User: The target is bacterioferritin.

Target sequence: MQPVSPRVVELLNDALTFELTVTNTYFLNARMLDAWGLPKLGKVFYDLSIDEMRDADDLIQRVLLFDGHPNVQRLGAIRVGETAEEMIVLALDSEKAAVAQFNASAKECHELGDHGTASVFEEMVLDEEKHADWFEAQLAAIERVGAPQYLAAQITTETP

Starting binder: RKSLSELVDPGADDPLSVFLRAFGNLYEAAERNEDGDATDAEVDEAFAVSLEAQARYIEYLESQ

The predicted pose of the binder on its target:
Amino acid sequence: MQPVSPRVVELLNDALTFELTVTNTYFLNARMLDAWGLPKLGKVFYDLSIDEMRDADDLIQRVLLFDGHPNVQRLGAIRVGETAEEMIVLALDSEKAAVAQFNASAKECHELGDHGTASVFEEMVLDEEKHADWFEAQLAAIERVGAPQYLAAQITTETP
Amino acid sequence: RKSLSELVDPGADDPLSVFLRAFGNLYEAAERNEDGDATDAEVDEAFAVSLEAQARYIEYLESQ
């Protein structure tokens, strides 16, 4: 079907660039944390990568609904981080940028008269806000107890 | 809701279709892993295939 404006597909593809970027970043973070012996934190990043895969999948399908071209070739900078704390800082920066971007995209979709696409961006705002809140809480915990004590809690696995 | 692997023609071999199918397969593998029906190794392989397909699509576009 045709979108109310070509701008709607541009906004969907801008979000797709972000989602593919963080899908890849969070997946790599998860595997690095596992290799570093921090599987509890690694599982969190793995689950986040799956959440972002779902959002990327939804965005691609909506671009295809509008007979658009999904710009899967575009990626932002993949900032991996050299420490677990840096991974959390970089992830928080990404999530906060996403909240701002998706709020602006939702507003623009409403102004264009595409309330369905605006609703997709509004749902994404709520999801990214939850992610950002969780990362902020982790950095606050690191501030309170220090990185070594925080990371000691991230070693626990589901093994007896 | 349909997966990308179901929406993409299984016989299509253009680089975009190859990536979309690989990404859909990755997401399906990740969901099965959460259910205990796929191993971590299966998800890791699907992720590597998806990244390879993306890189090939980028190379294709740069060659145009």

Reply: The structures and binding effects here are model predictions, so experiments might show something different.

User: Is it deleterious to change the binder's R to H at position 1, F to L at 19 and V to L at 43?

Reply: Yes, predicted binding is far worse. Originally, R1 grazes the target's R54, D58 and Q61, while F19 in the first helix rests on target V72, and V43 in the second on target F27 and Y46. The variant has no reliable placement, and no single mutation can be blamed.

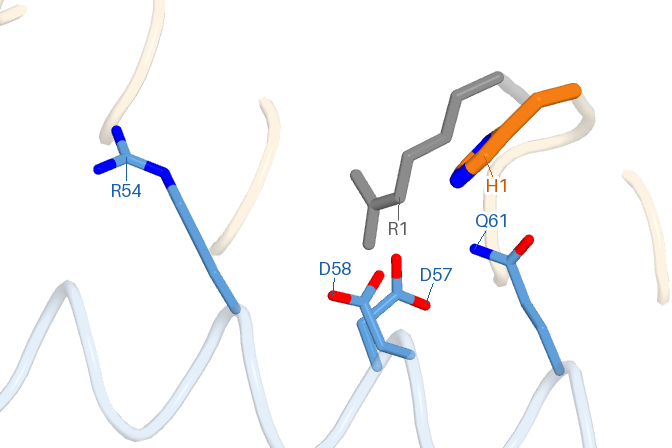
R to H at position 1 near target R54, D57, D58 and Q61, with the old side chain gray, the new orange and target residues blue. The close-ups each come from a single predicted structure, whose polar contacts are dashed; a bond that most other predictions lack is treated as absent in the text.

User: Is weaker binding predicted with F to V at position 19, N to T at 33 and I to Q at 58?

Reply: Yes, much weaker binding is predicted. V19 still meets target V72 and T33 keeps the hydrogen bond to target Y46, but Q58 only brushes target Q73, where isoleucine packed. These modest shifts hardly explain so large a drop.

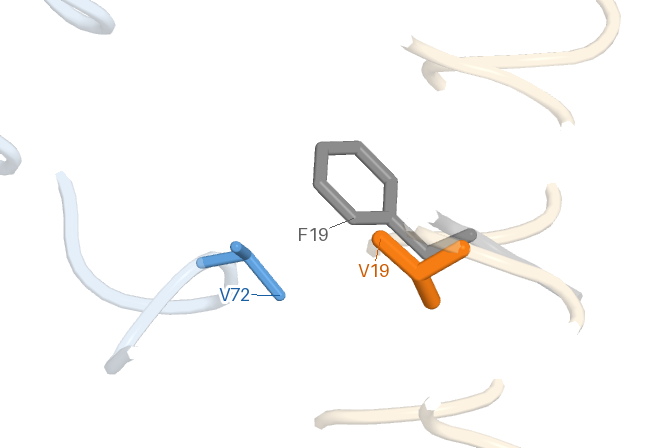
F to V at position 19, beside target V72.

User: Is L to R at position 61 an improvement or a regression?

Reply: Neither; it is predicted to perform on par. Near the second helix's end, arginine keeps leucine's packing against target Q73 and adds a hydrogen bond to H69, without evident benefit. Leucine stays.

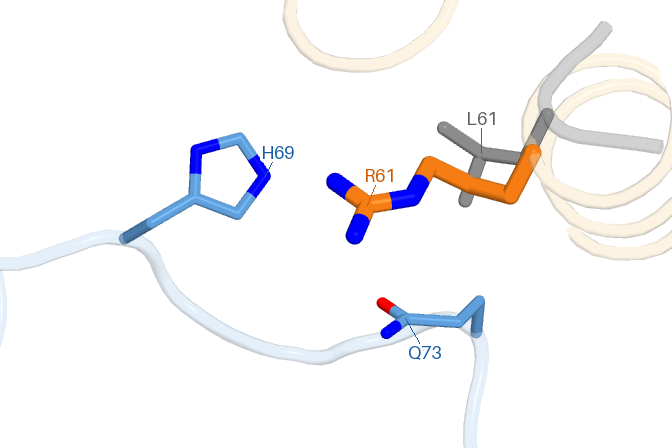
L to R at position 61, with target H69 and Q73.

User: True or false: Y to W at position 57 would boost predicted affinity.

Reply: False; predicted affinity falls sharply, and the binder's position becomes uncertain. Y57 hydrogen-bonds to H69 and packs against V72 and Q73 in a target loop. Tryptophan is bulkier and lacks the hydroxyl, and either difference could spoil that fit.

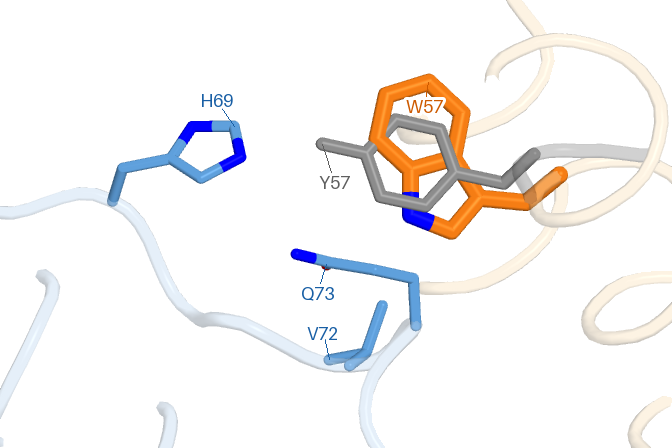
Y to W at position 57, with target H69, V72 and Q73.

User: Does L to I at position 4 harm modelled binding?

Reply: Yes, it is predicted to be deleterious. In the binder's opening loop, both residues pack against target D57 and I60, and isoleucine even adds a backbone hydrogen bond to D57. The contacts leave the loss unexplained.

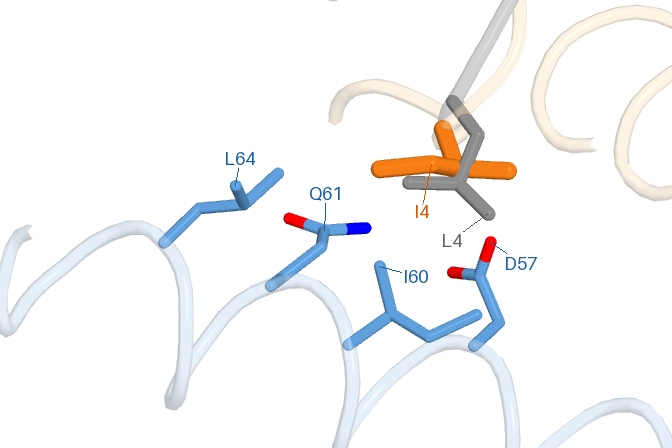
L to I at position 4, with target D57, I60, Q61 and L64.

User: Is the variant with E to M at position 34 predicted to bind less well than the running best?

Reply: No, comparable binding is expected. E34 packs on target I50 but sits near the similarly negative D47. Methionine keeps the packing and removes that repulsion, while binder Y27 loses its hydrogen bond to target R54. The effects may cancel, and the mutation is not kept.

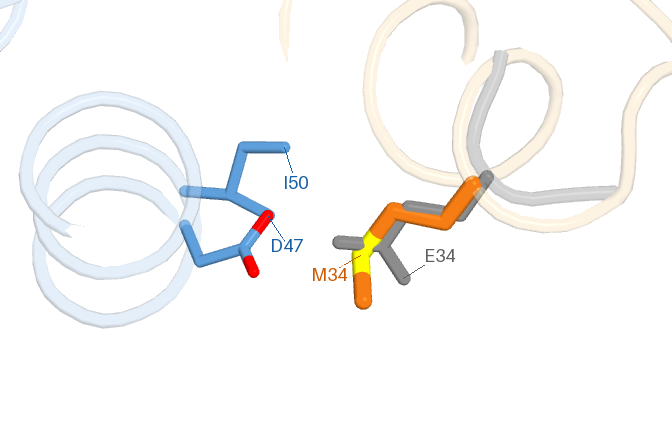
E to M at position 34, with target D47 and I50.

User: Is F to M at position 19, alone, a step forward or back?

Reply: A large predicted regression. Phenylalanine packs against target V72, whereas the methionine variant finds no dependable binding position. Leucine and valine also appeared in much poorer variants, suggesting that the rigid aromatic ring matters.

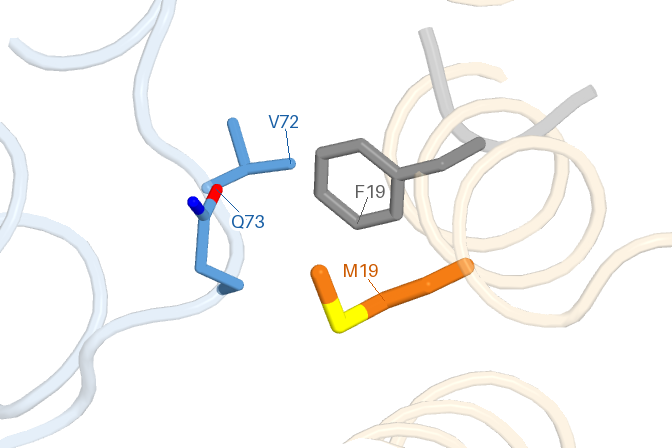
F to M at position 19, near target V72 and Q73.

User: True or false: predicted affinity rises with L to P at position 16, L to W at 26 and D to G at 44.

Reply: False; computed affinity drops steeply, with no trustworthy complex. L16 skims the target's H69, P70 and V72, L26 packs on its M53, and D44 forms a salt bridge with its R31. Proline and glycine can destabilize helices, glycine cannot make that bridge, and tryptophan may crowd M53, but their effects are inseparable here.

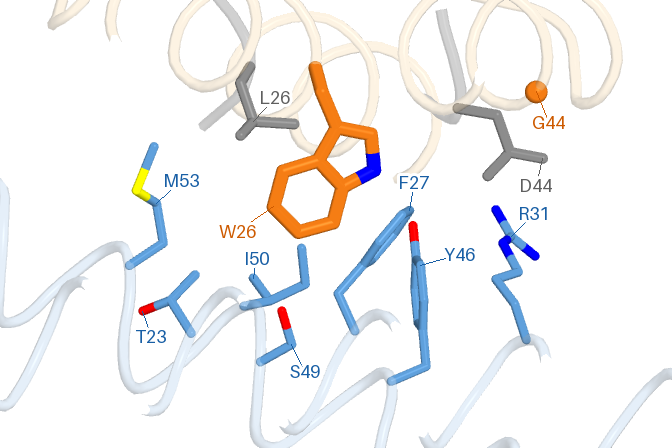
L to W at position 26 and D to G at 44, with target residues including R31 and M53.

User: Is L to M at position 26 deleterious?

Reply: No, it is predicted to be neutral. Methionine packs against target M53 just as leucine does, as suits a similarly sized hydrophobic side chain. Leucine remains.

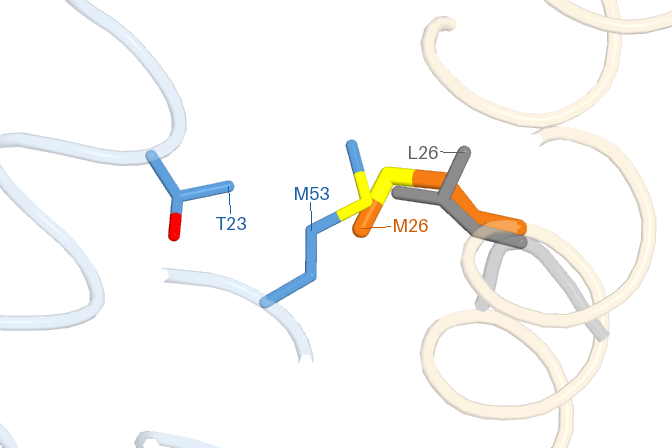
L to M at position 26, with target T23 and M53.

User: Is E to Q at position 34 expected to weaken binding?

Reply: No; better binding is predicted. Glutamine preserves the packing on target I50 and replaces the repulsion from D47 with a hydrogen bond. Since methionine also removed the charge without a gain, that bond plausibly makes the difference. This becomes the running best.

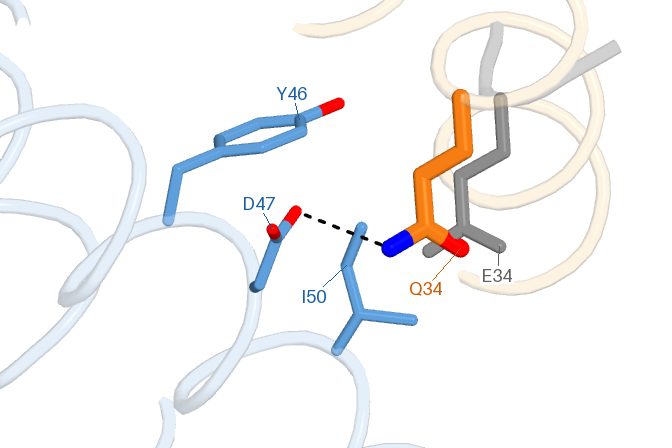
E to Q at position 34, with target Y46, D47 and I50.

User: How does the variant with F to N at position 23, V to L at 43 and F to E at 47 compare with that?

Reply: It is a severe predicted regression, without a credible placement. F23 lies against the target's L20, M53, A56 and D57, V43 against its F27 and Y46, and F47 against its N24 and F27. Swapping two rings for polar groups probably removes much hydrophobic packing, though no mutation is isolated.

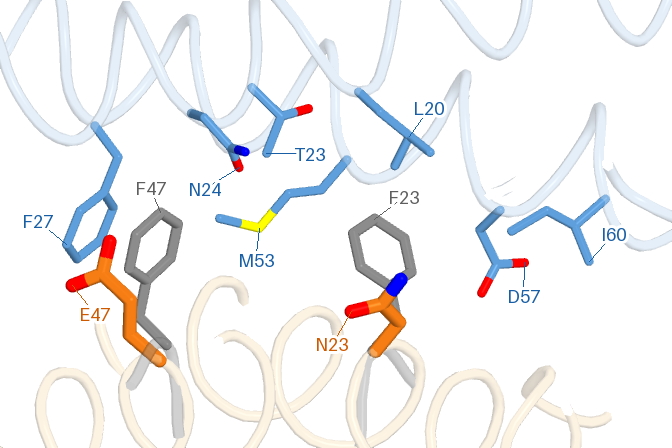
F to N at position 23 and F to E at 47, overlaid on the earlier design's pose, with target residues including L20, F27 and M53.

User: True or false: L to R at position 61 boosts computed affinity now that Q34 is present.

Reply: False; predicted affinity stays level. Arginine again keeps the contact with target Q73 and bonds to H69, and binder Q54 now touches target L75. The additions bring no clear advantage, so leucine stays.

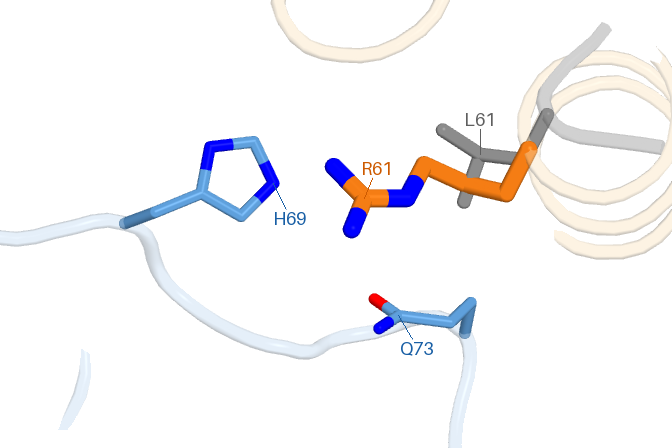
L to R at position 61, beside target H69 and Q73.

User: Is it deleterious to combine R to Y at position 1, L to I at 20 and Y to F at 57?

Reply: Yes, strongly so in the prediction, and the binding position is uncertain. In the running best, R1 forms salt bridges with target D57 and D58 despite the nearby positive R54, binder L20 packs on target I60, and Y57 bonds to target H69. Losing the charge or the hydroxyl could matter, as could isoleucine's different branching.

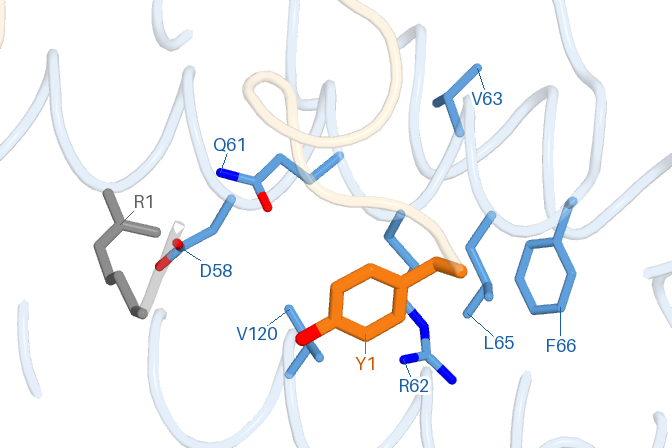
R to Y at position 1, overlaid on the earlier design's pose, with target residues including D58, Q61 and R62.

User: Is poorer binding expected from F to W at position 23?

Reply: Yes, weaker binding is predicted. Tryptophan retains phenylalanine's contacts with target L20, M53, A56 and D57 and also reaches T23 and I60. The larger ring may fit less comfortably despite touching more.

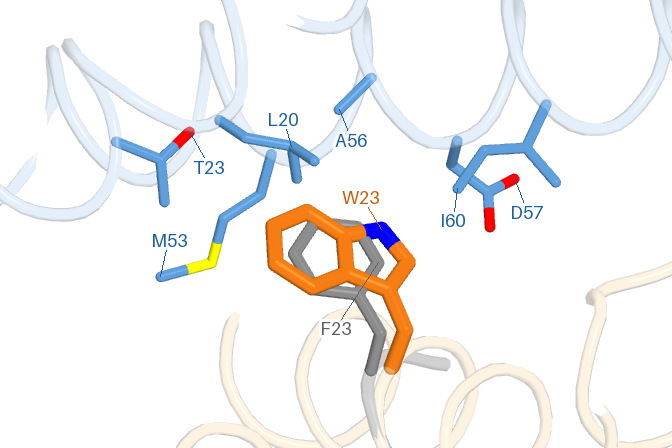
F to W at position 23, among target L20, T23, M53, A56, D57 and I60.

User: Do V to N at position 18, Y to F at 27 and S to Y at 50 amount to an improvement or a regression?

Reply: A predicted improvement, and all three carry forward. Position 18 makes no lasting target contact either way. Binder F27 keeps tyrosine's packing on target M53, R54 and D57, but not I50. Y50 packs against and hydrogen-bonds to target N24, where serine had no steady partner. Elsewhere, binder F23 reaches target I60, E31 pairs with target R54, and Q54 bonds to target N24. The credit belongs to the set.

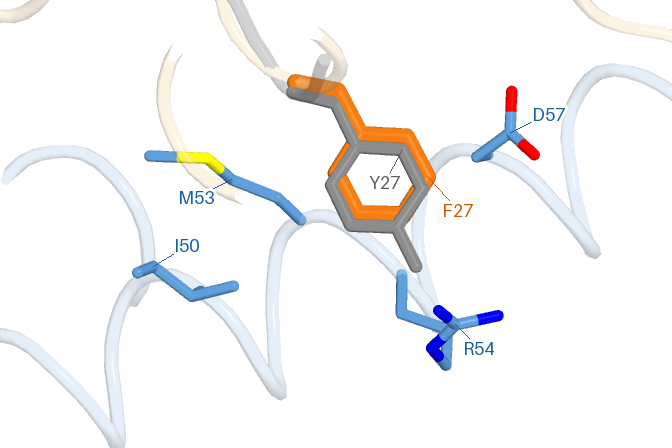
Y to F at position 27, with target I50, M53, R54 and D57.

User: True or false: A to S at position 30, D to E at 44 and Y to L at 50 would raise predicted affinity.

Reply: False; modelled affinity goes far down, and no convincing complex emerges. Serine would put a polar group where A30 packs on target I50, glutamate lengthens the side chain pairing with target R31, and leucine cannot supply Y50's hydrogen bond to target N24. Any could contribute.

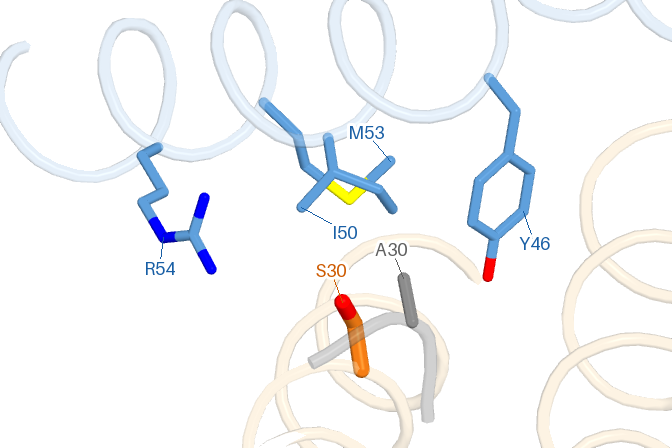
A to S at position 30, near target Y46, I50, M53 and R54.

User: Is A to M at position 30 deleterious?

Reply: Yes, predicted binding weakens. Methionine extends alanine's contact with target I50 to F27 and Y46, but binder F47 loses its packing on target N24. The longer side chain may nudge the surfaces out of alignment.

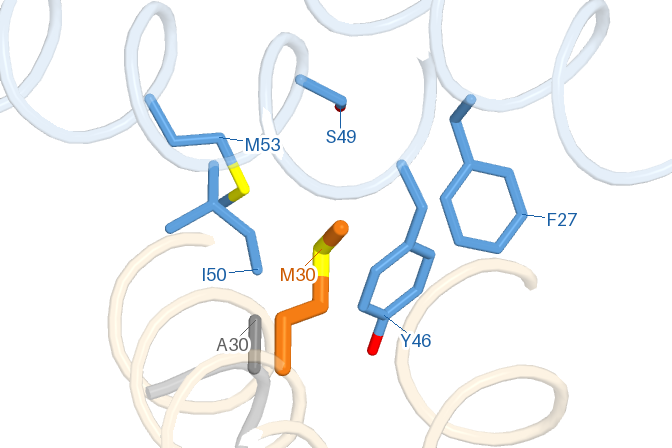
A to M at position 30, with target residues including F27, Y46 and I50.

User: Is the variant with A to E at position 55 predicted to bind less well than the running best?

Reply: No; better binding is expected, and the mutation is kept. Alanine has no steady target contact, whereas glutamate forms a salt bridge with target R74, the likely source of the gain. Binder Y50, Y57 and I58 also gain contacts with target L20, the P70 backbone and V72, respectively, while binder L7, Q54 and Y57 lose packing on target Q61, L75 and Q73.

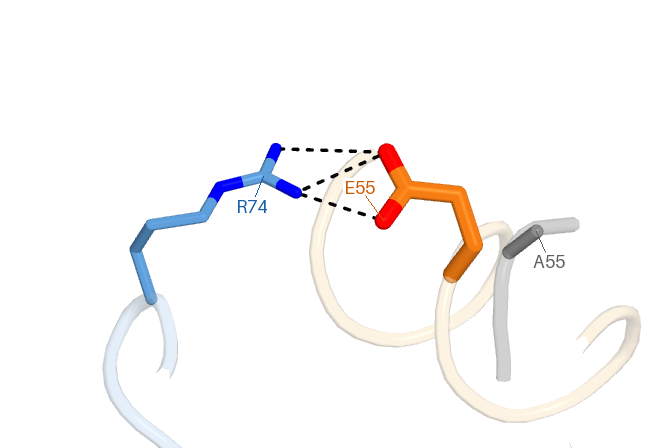
A to E at position 55, beside target R74.

User: Which design is best overall?

Reply: That last variant, which carries N18, F27, Q34, Y50 and E55. It is predicted to bind far better than the start, with a confidently modelled interface.

Final binder: RKSLSELVDPGADDPLSNFLRAFGNLFEAAERNQDGDATDAEVDEAFAVYLEAQERYIEYLESQ

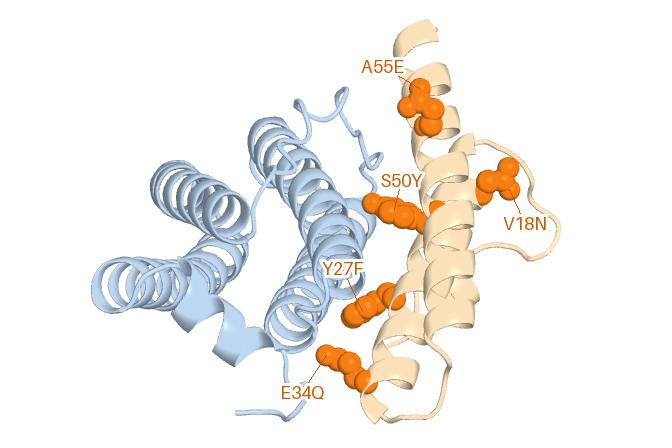
The final complex, with the target pale blue, the binder pale orange and side chains that differ from the start as orange spheres.

User: What does this target want from a binder?

Reply: The predictions favor a hydrophobic center with closely matched side chains. The binder's F19, F23, L26, F27 and A30 cover the target's L20, I50, M53 and I60, while its V43 and F47 meet target F27. Phenylalanine is preferred at 19 and 23, a small residue at 30, and leucine at 4; position 26 accepts leucine or methionine.

Around that center, they favor complementary polar groups: a neutral amide at 34 for target D47, glutamate at 55 for R74, and tyrosine at 57 for the loop around P70. The best design also pairs binder R1 with target D57 and D58, D44 with target R31, and Y50 with target N24, though none is tested alone.

They disfavor a negative charge beside target D47, tryptophan at 23 or 57, and methionine at 19 or 30. Extra contacts alone do not ensure better predicted binding.